# Nanobody substitutions against proteinase inhibitor I13

The target is proteinase inhibitor I13, from Asteraceae.

Target sequence: MNKVCAWMINTGKDSWPELVGAKGEAAAATIEKENPLVNAIVILEGTPTPRDFRCDRVWVWVNDKGVVTRTPIIT

Starting nanobody (VHH), numbered sequentially along the chain: EVQLVESGGGLVRAGGSLRLSCAASLRSPTITIHLTGWFRQDPGKEREFVAAINWESGRTSYPDSVKGRFTISKDNARNAVYLQMNNLKPEDTAVYYCAVIAKDSGEIEESEYWGQGTQVTVSS

Predicted complex (target, then binder):
Amino acid sequence: MNKVCAWMINTGKDSWPELVGAKGEAAAATIEKENPLVNAIVILEGTPTPRDFRCDRVWVWVNDKGVVTRTPIIT
Amino acid sequence: EVQLVESGGGLVRAGGSLRLSCAASLRSPTITIHLTGWFRQDPGKEREFVAAINWESGRTSYPDSVKGRFTISKDNARNAVYLQMNNLKPEDTAVYYCAVIAKDSGEIEESEYWGQGTQVTVSS
Repeated sequence: MNKVCAWMINTGKDSWPELVGAKGEAAAATIEKENPLVNAIVILEGTPTPRDFRCDRVWVWVNDKGVVTRTPIIT
Repeated sequence: EVQLVESGGGLVRAGGSLRLSCAASLRSPTITIHLTGWFRQDPGKEREFVAAINWESGRTSYPDSVKGRFTISKDNARNAVYLQMNNLKPEDTAVYYCAVIAKDSGEIEESEYWGQGTQVTVSS
């Protein structure tokens, strides 16, 4: 639920379905270029994450080969 | 909670410059600023995004209407954010609001805070 993020959605892109299958570090760089207000963090599938939600964070989930496995979104 | 106080508005001729300031007062040490920005609003219209900065990274974003003319910056030590407005046009006339997205460590969700606004009037 993006209640607080409403004005951030109006300021930039919030989803990158086209990056599934890309290399994680390249995907993270693309995300931060297209929306400078977010931090894209490459993370291995199965890694525990904080329980919070942030308007300035994108998890870039990768497999053991560093390939993006999920659509990156602001969360 | 977070209290925001804007200053620096006023009347200026077209082509002129103004610098807006926004001081954030954090009521608890457990509050972290994540994003801050400036918005503006004409009477009867919705608020328009003007500039934003990610507090941690320092990266900025602007709409095309102000890109190259406006610059957002921050001062971490003072919890302050600034908007330098150059080459002002009559179309920039509006009430300018400072906004902050911040999170208290004890909360799951971020909160959005707004200042009361400062008037900027650009005359030809």

Every structure and binding effect described here is a computer prediction, not a measurement.

## Design 1: Ala52Thr

Problem: Would Ala52Thr make the starting binder better?

Solution: Probably not; predicted binding is worse. Ala52, in CDR2, rests against the target's Leu37. With threonine, the complex cannot be modelled reliably, so there are no new contacts to compare. A branched, polar side chain may suit this hydrophobic spot poorly. The starting sequence remains the working design.

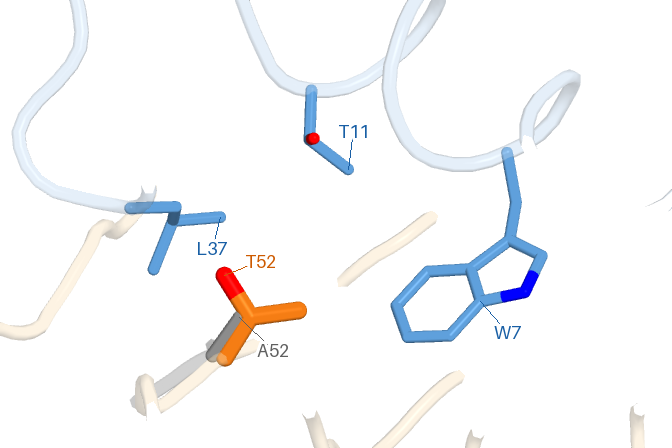
Ala52Thr near the target's Trp7, Thr11 and Leu37, with the old side chain gray, the new one orange and target residues blue. Each close-up shows one of several predicted models, with close polar atoms joined by dashes; the text goes by what most predictions agree on, which may be fewer bonds.

## Design 2: Ser57Leu

Problem: How does Ser57Leu affect the binder's recognition of the target?

Solution: Predicted recognition improves. Ser57, in CDR2, only grazes the target's Pro36 and Asn39, whereas leucine settles against Asn39. The binder's Arg59 loses its hydrogen bond to that asparagine, but the closer packing of the larger side chain seems to outweigh this. Leu57 joins the working design.

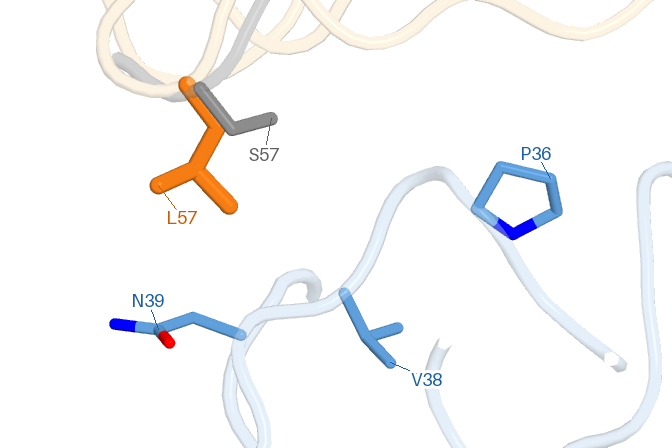
Ser57Leu beside the target's Pro36, Val38 and Asn39.

## Design 3: Leu35Trp

Problem: Does the Leu35Trp variant bind more tightly or more loosely than the working design?

Solution: Much more loosely, by prediction. Leu35, in CDR1, lies against the target's Trp7, Met8, Cys55 and Asp56, bridging a helix and a loop. The variant yields no dependable binding arrangement. With so many neighbours, the position probably lacks room for an indole ring, and leucine stays.

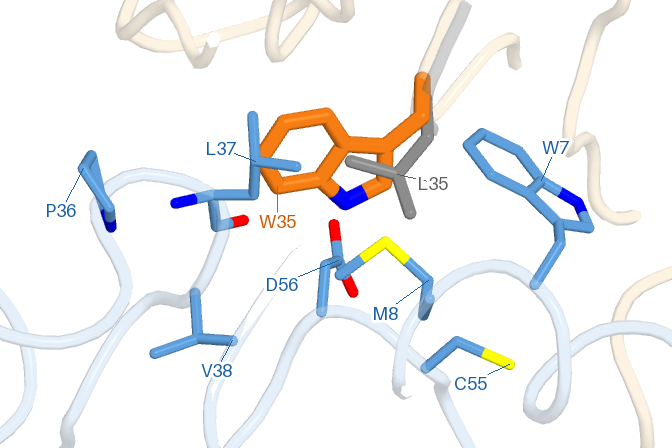
Leu35Trp laid onto the earlier design's pose, near the target's Trp7, Met8, Cys55 and Asp56.

## Design 4: Thr60Ser

Problem: Would you keep the Thr60Ser variant or drop it?

Solution: Either would do; predicted binding hardly shifts. Both side chains at this CDR2 position merely brush the target's Pro36 and Leu37, so threonine's extra methyl group appears to contribute little. The binder's Ser61 adds a contact with Pro36, to no evident benefit. The working design keeps Thr60.

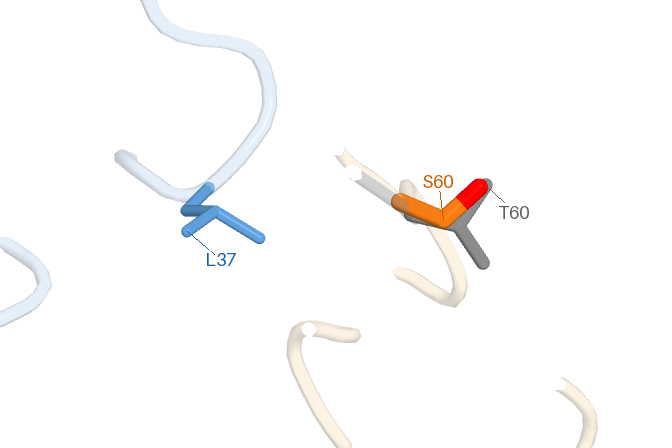
Thr60Ser near the target's Leu37.

## Design 5: Ser61Arg

Problem: Should Ser61Arg be considered a gain-of-binding substitution?

Solution: Yes, it is predicted to gain binding. Ser61, in CDR2, contacts the target's Leu37. Arginine keeps that contact, extends along Ile9 and Asn10, and hydrogen-bonds to the backbone of Trp7 and Met8. Carbonyl oxygens at the end of a helix are good partners for a positive guanidinium group, which may explain the gain.

The surroundings shift too. The binder's framework residues Phe39 and Phe49 both meet the target's Met8, and Phe39 also reaches Val4. In exchange, the binder's Leu35, Phe49 and Ala52 part from the target's Cys55, Thr11 and Leu37, respectively. The working design now carries Ser57Leu/Ser61Arg.

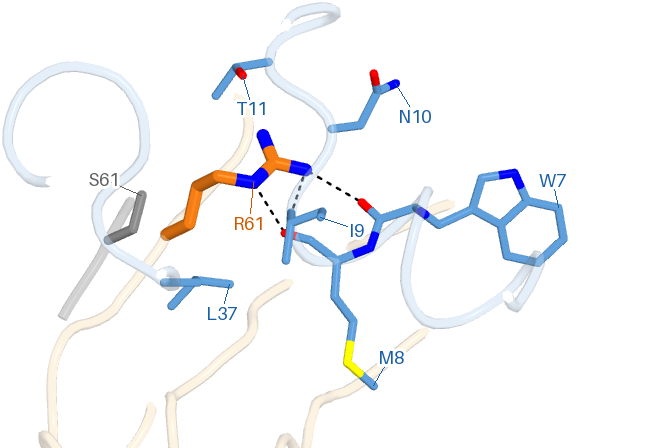
Ser61Arg with the target's Trp7, Met8, Ile9, Asn10 and Leu37.

## Design 6: Ala52Phe

Problem: Does the Ala52Phe variant bind less or more avidly than the working design?

Solution: It is expected to bind far less avidly. Ala52 now sits against the target's Met8, while phenylalanine meets Val4 and Leu37 instead. The binder's Phe39 and Phe49 lose Met8, and its Asn54 loses a hydrogen bond to the target's Asp56. Although the binder's Glu112 gains contacts with the target's Asn2 and Lys3, the ring seems to disrupt a well-fitted cluster. Alanine stays.

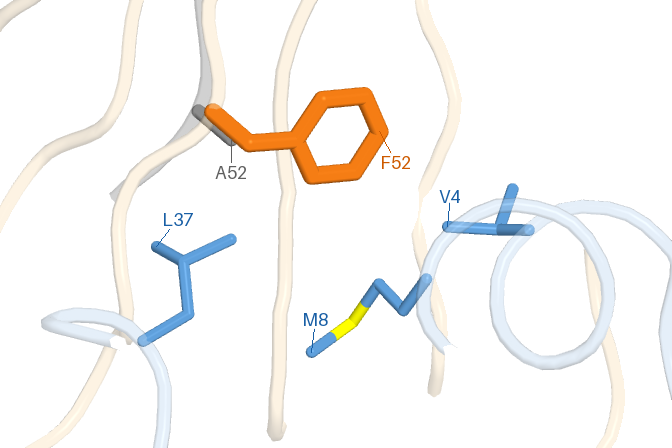
Ala52Phe among the target's Val4, Met8 and Leu37.

## Design 7: Ala52Ser

Problem: Would Ala52Ser make the binder better?

Solution: Probably not; predicted binding is much worse. Serine gives up alanine's contact with the target's Met8 and only skims Leu37. The binder's Leu35 and Ile101 also lose Met8, and Glu112 loses its hydrogen bond to the target's Asn2. Serine is small, so bulk cannot be the whole story. Taken with threonine and phenylalanine, it suggests that position 52 needs to be both small and nonpolar. Alanine is retained.

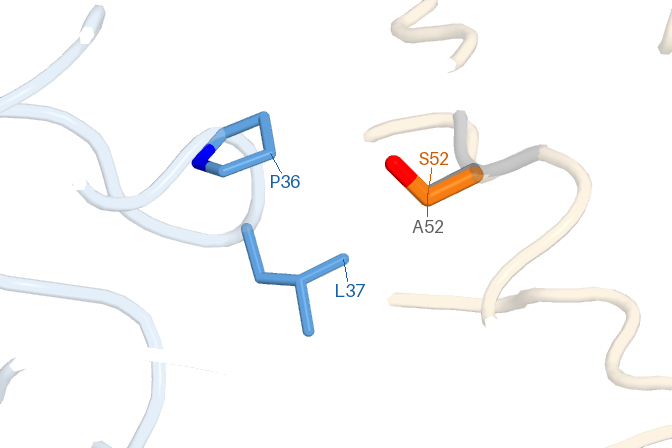
Ala52Ser near the target's Pro36 and Leu37, with the old binder laid onto the new pose.

## Design 8: Thr60Ser

Problem: With Arg61 now next door, how does Thr60Ser affect recognition of the target?

Solution: Predicted recognition is essentially the same. Threonine lightly touches the target's Pro36 and Leu37, and serine keeps just the faint contact with Leu37. Position 60 appears peripheral with either neighbour, and the working design is unchanged.

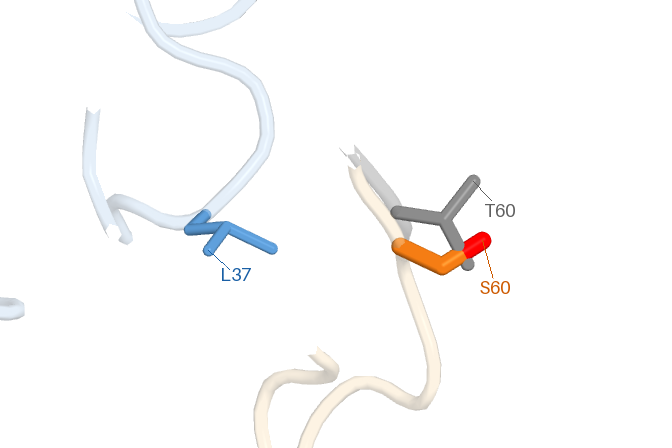
Thr60Ser beside the target's Leu37.

## Design 9: Leu35Lys

Problem: Does the Leu35Lys variant bind more tightly or more loosely than the working design?

Solution: The prediction is far looser binding. Leu35 now contacts the target's Met8 and Asp56. Lysine could in principle pair with that aspartate, but no trustworthy model of the complex emerges. A long, charged side chain may be hard to accommodate where compact leucine fits. Leu35 remains.

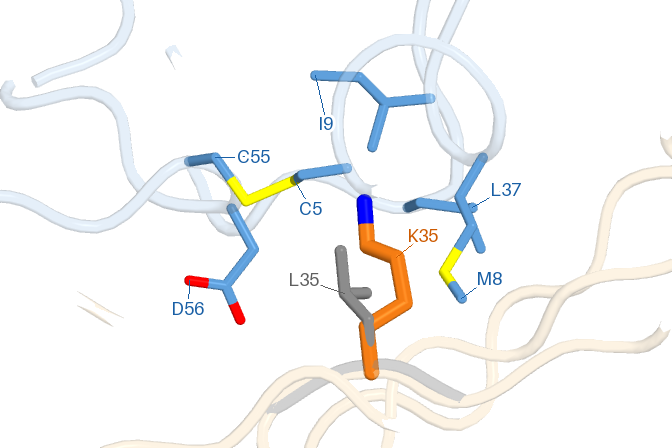
Leu35Lys laid onto the earlier design's pose, near the target's Met8, Cys55 and Asp56.

## Design 10: Ala99Leu

Problem: Would you keep the Ala99Leu variant or drop it?

Solution: Drop it; predicted binding suffers. Ala99, at the base of CDR3, is in slight contact with the target's Val4 and Met8. Leucine presses against Val4, and the binder's Ala52 regains the target's Leu37, but Arg61 loses its hydrogen bonds to the backbone of the target's Trp7 and Met8. The added bulk may nudge the helix out of position, so a local gain in packing comes at a cost elsewhere.

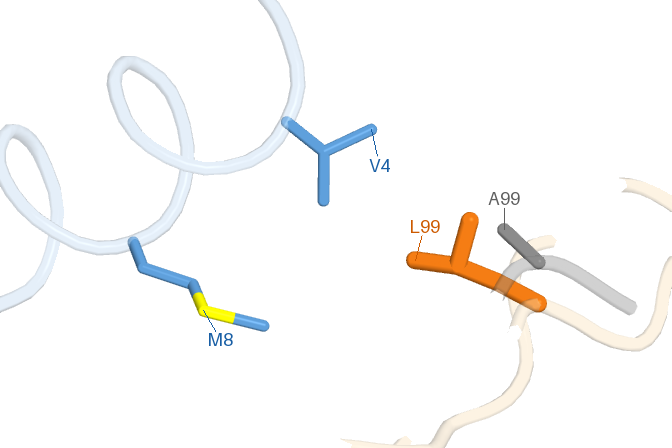
Ala99Leu facing the target's Val4 and Met8.

## Design 11: Arg61Glu

Problem: Should Arg61Glu be considered a gain-of-binding substitution?

Solution: No, it is predicted to lose a great deal of binding. Glutamate lies against the target's Pro36 and Leu37, without arginine's backbone hydrogen bonds or its reach to Ile9 and Asn10. The binder's Phe39 and Phe49 lose the target's Met8, and nearby contacts revert to those seen with Ser61. A carboxylate cannot donate hydrogen bonds to carbonyls and may repel them. Arg61 stays.

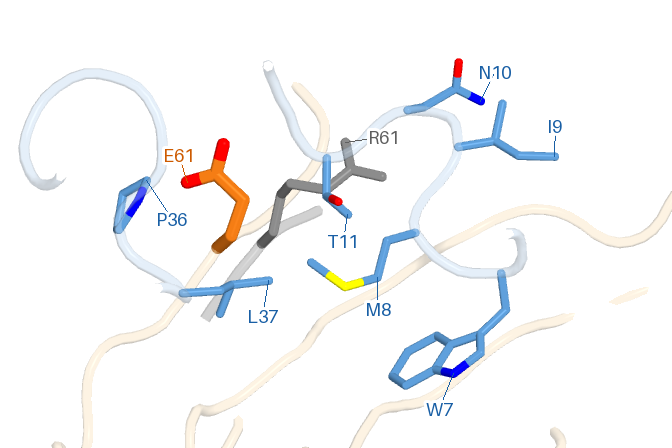
Arg61Glu near the target's Trp7, Met8, Pro36 and Leu37.

## Design 12: Glu112Gly

Problem: Does the Glu112Gly variant bind less or more avidly than the working design?

Solution: About equally avidly, by prediction. Glu112, in CDR3, hydrogen-bonds to the target's Asn2 and leans on Val4, whereas glycine scarcely reaches Asn2. These contacts near the target's N terminus seem dispensable, perhaps because water can replace an exposed hydrogen bond. The working design keeps glutamate.

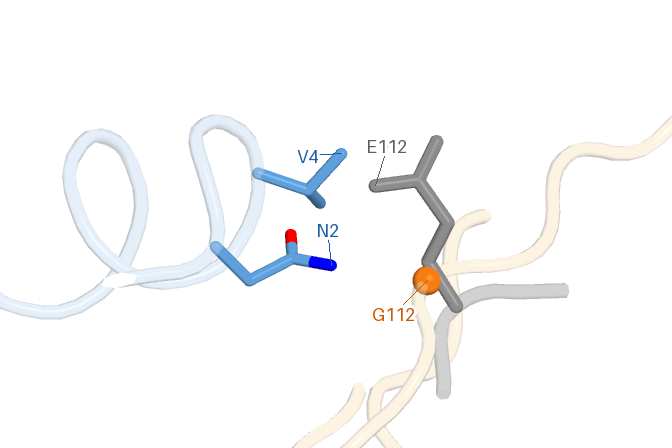
Glu112Gly beside the target's Asn2 and Val4.

## Design 13: Leu35Tyr

Problem: Would Leu35Tyr make the binder better?

Solution: Probably not; predicted binding is far worse. Leucine fits against the target's Met8 and Asp56, but with tyrosine the binder's placement is too uncertain to interpret. Like tryptophan and lysine, tyrosine is longer than leucine and carries a polar group, either of which could spoil the fit. Leucine is kept.

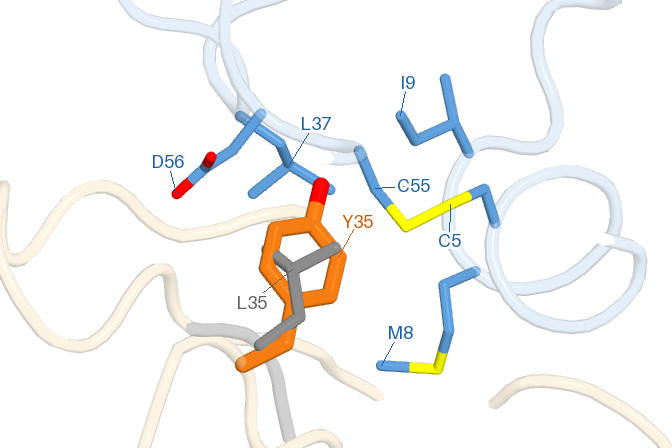
Leu35Tyr near the target's Met8, Leu37, Cys55 and Asp56.

## Design 14: Glu107Tyr

Problem: What does Glu107Tyr do to recognition of the target?

Solution: Predicted recognition is much as before. Neither glutamate nor tyrosine makes a lasting contact with the target from this CDR3 position, which probably explains why exchanging a charge for an aromatic ring matters so little. Glu107 remains.

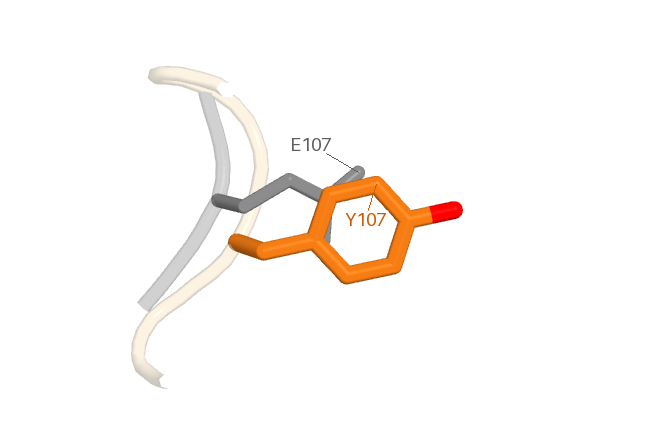
Glu107Tyr, with no target residue close enough to be drawn.

## Design 15: His34Trp

Problem: Does the His34Trp variant bind more tightly or more loosely than the working design?

Solution: More loosely, according to the prediction. His34, in CDR1, rests against the target's Arg54, and tryptophan adds a contact with Cys55. However, the binder's Lys103 loses its packing and salt bridge with the target's Asp52, while Glu110 leaves the target's Arg54 and picks up Asn2. The larger ring may disturb how CDR3 meets this target loop. Histidine stays.

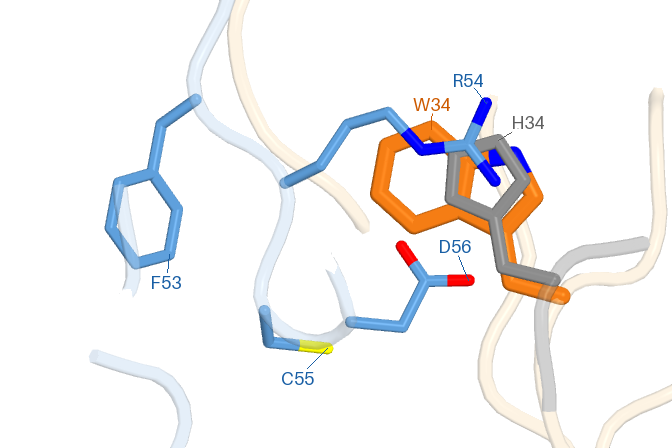
His34Trp beside the target's Phe53, Arg54, Cys55 and Asp56.

## Design 16: Arg61Phe

Problem: Would you keep the Arg61Phe variant or drop it?

Solution: Drop it; binding is expected to weaken. Phenylalanine contacts the target's Thr11, Pro36 and Leu37 but cannot make arginine's hydrogen bonds to the Trp7 and Met8 backbone. The binder's Phe49 and Ala52 slip from the target's Met8 to Thr11 and Leu37, respectively. Serine, glutamate and phenylalanine all fall short here, suggesting that arginine's combination of reach and hydrogen-bond donors is what counts.

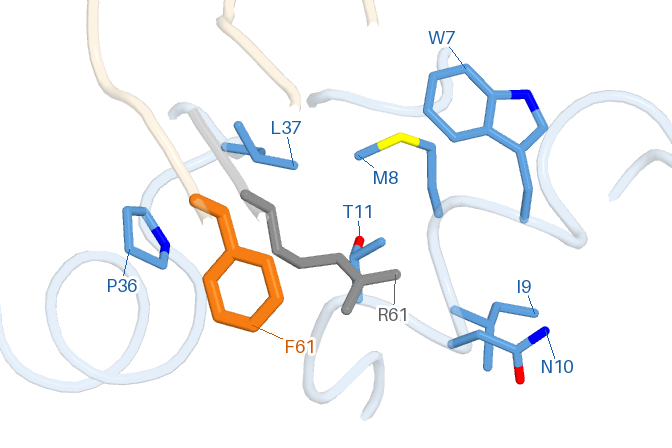
Arg61Phe near the target's Trp7, Met8, Thr11, Pro36 and Leu37.

## Design 17: His34Glu

Problem: Should His34Glu be considered a gain-of-binding substitution?

Solution: No, its predicted effect is neutral. Glutamate keeps histidine's contact with the target's Arg54 and adds a salt bridge to it, but also sits near the negative Asp56. Attraction and repulsion may roughly cancel. Meanwhile, the binder's Lys103 trades packing against the target's Asp52 for a hydrogen bond to the Phe53 backbone, and Glu110 is no longer close to the target's Asp56. The working design keeps His34.

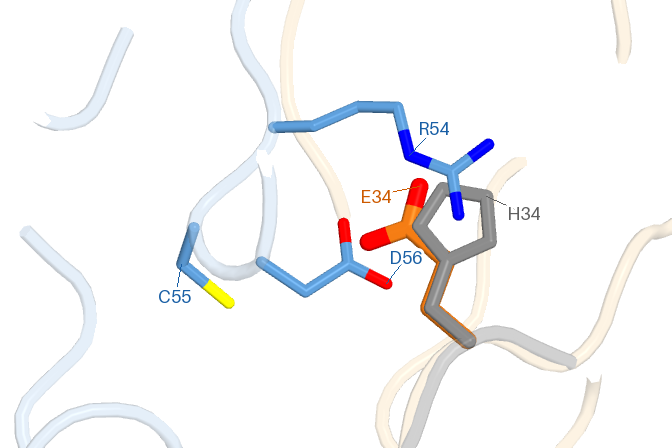
His34Glu with the target's Arg54, Cys55 and Asp56.

## Design 18: Arg59Lys

Problem: Does the Arg59Lys variant bind less or more avidly than the working design?

Solution: Far less avidly, by prediction. Arg59, in CDR2, lies against the target's Glu32 and Pro36, forms a salt bridge with Glu32 and hydrogen-bonds to the backbone of Pro36 and Val38. Lysine keeps the salt bridge and the Pro36 contact but loses the backbone bonds. Positive charge alone seems insufficient, since arginine's flat guanidinium group can engage several partners at once. Arg59 is retained.

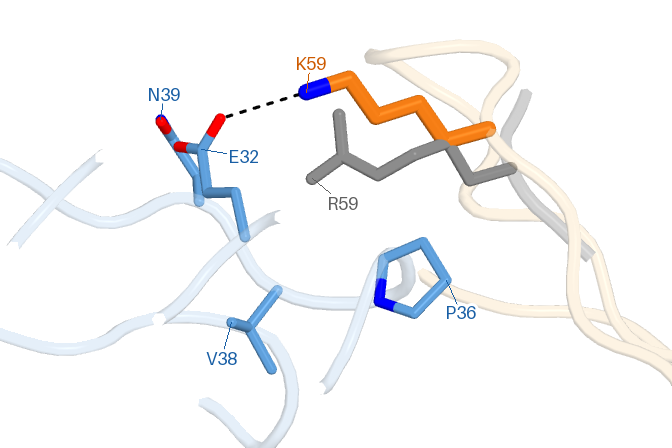
Arg59Lys among the target's Glu32, Pro36, Val38 and Asn39.

## Design 19: Leu35Arg

Problem: Would Leu35Arg make the binder better?

Solution: Probably not; predicted binding is much worse. Replacing the leucine that contacts the target's Met8 and Asp56 again leaves no reliably modelled complex. Tryptophan, lysine, tyrosine and arginine all behave this way, consistent with a snug site that prefers a compact, nonpolar side chain despite the nearby aspartate. Leu35 stays.

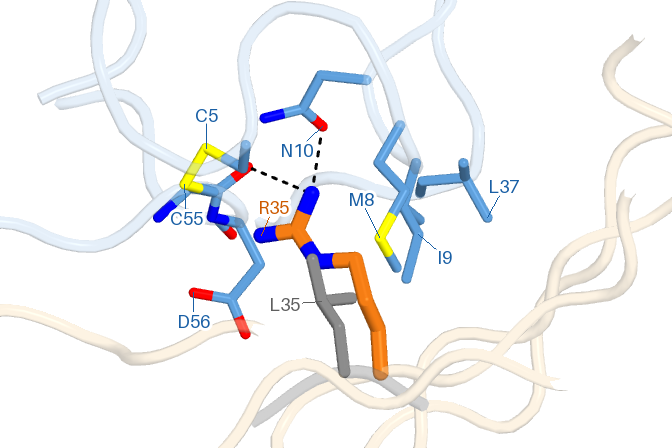
Leu35Arg laid onto the earlier design's pose, near the target's Met8, Cys55 and Asp56.

## The resulting binder

The best design is Ser57Leu/Ser61Arg. It is predicted to bind far better than the starting nanobody, although confidence in its modelled interface is only moderate.

Final sequence: EVQLVESGGGLVRAGGSLRLSCAASLRSPTITIHLTGWFRQDPGKEREFVAAINWELGRTRYPDSVKGRFTISKDNARNAVYLQMNNLKPEDTAVYYCAVIAKDSGEIEESEYWGQGTQVTVSS

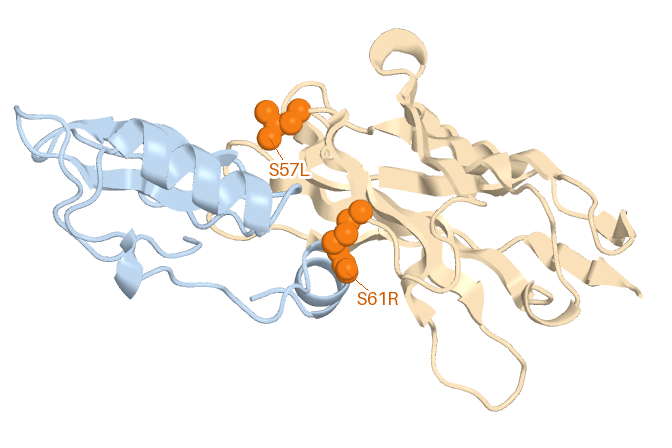
The whole final complex, with the target pale blue, the binder pale orange and the substituted side chains as orange spheres.

## What this target wants from a binder

The predictions favor a closely fitted hydrophobic cluster around the target's Met8, supplied by the binder's Leu35, Phe39, Phe49, Ala52 and Ile101. Within it, they favor leucine at 35 over longer aromatic or charged residues, and alanine at 52 over anything polar or bulky. Nearby position 99 also does better as alanine than as leucine.

They also favor arginines in CDR2 that reach the target's backbone: Arg61 at Trp7 and Met8, and Arg59 at Pro36 and Val38, alongside its salt bridge to Glu32. Leucine at 57 adds useful packing against the target's Asn39.

The target's loop from Asp52 to Asp56 is held by the binder's His34, Asn54, Lys103, Ile108 and Glu110. Of these, only position 34 is varied, and it accepts histidine or glutamate better than tryptophan. Binder positions 60, 107 and 112 tolerate the substitutions tried without gaining from them.

Above all, the predictions favor avoiding substitutions that disturb the Met8 cluster or cost either arginine its backbone hydrogen bonds, even when they offer a new contact in return.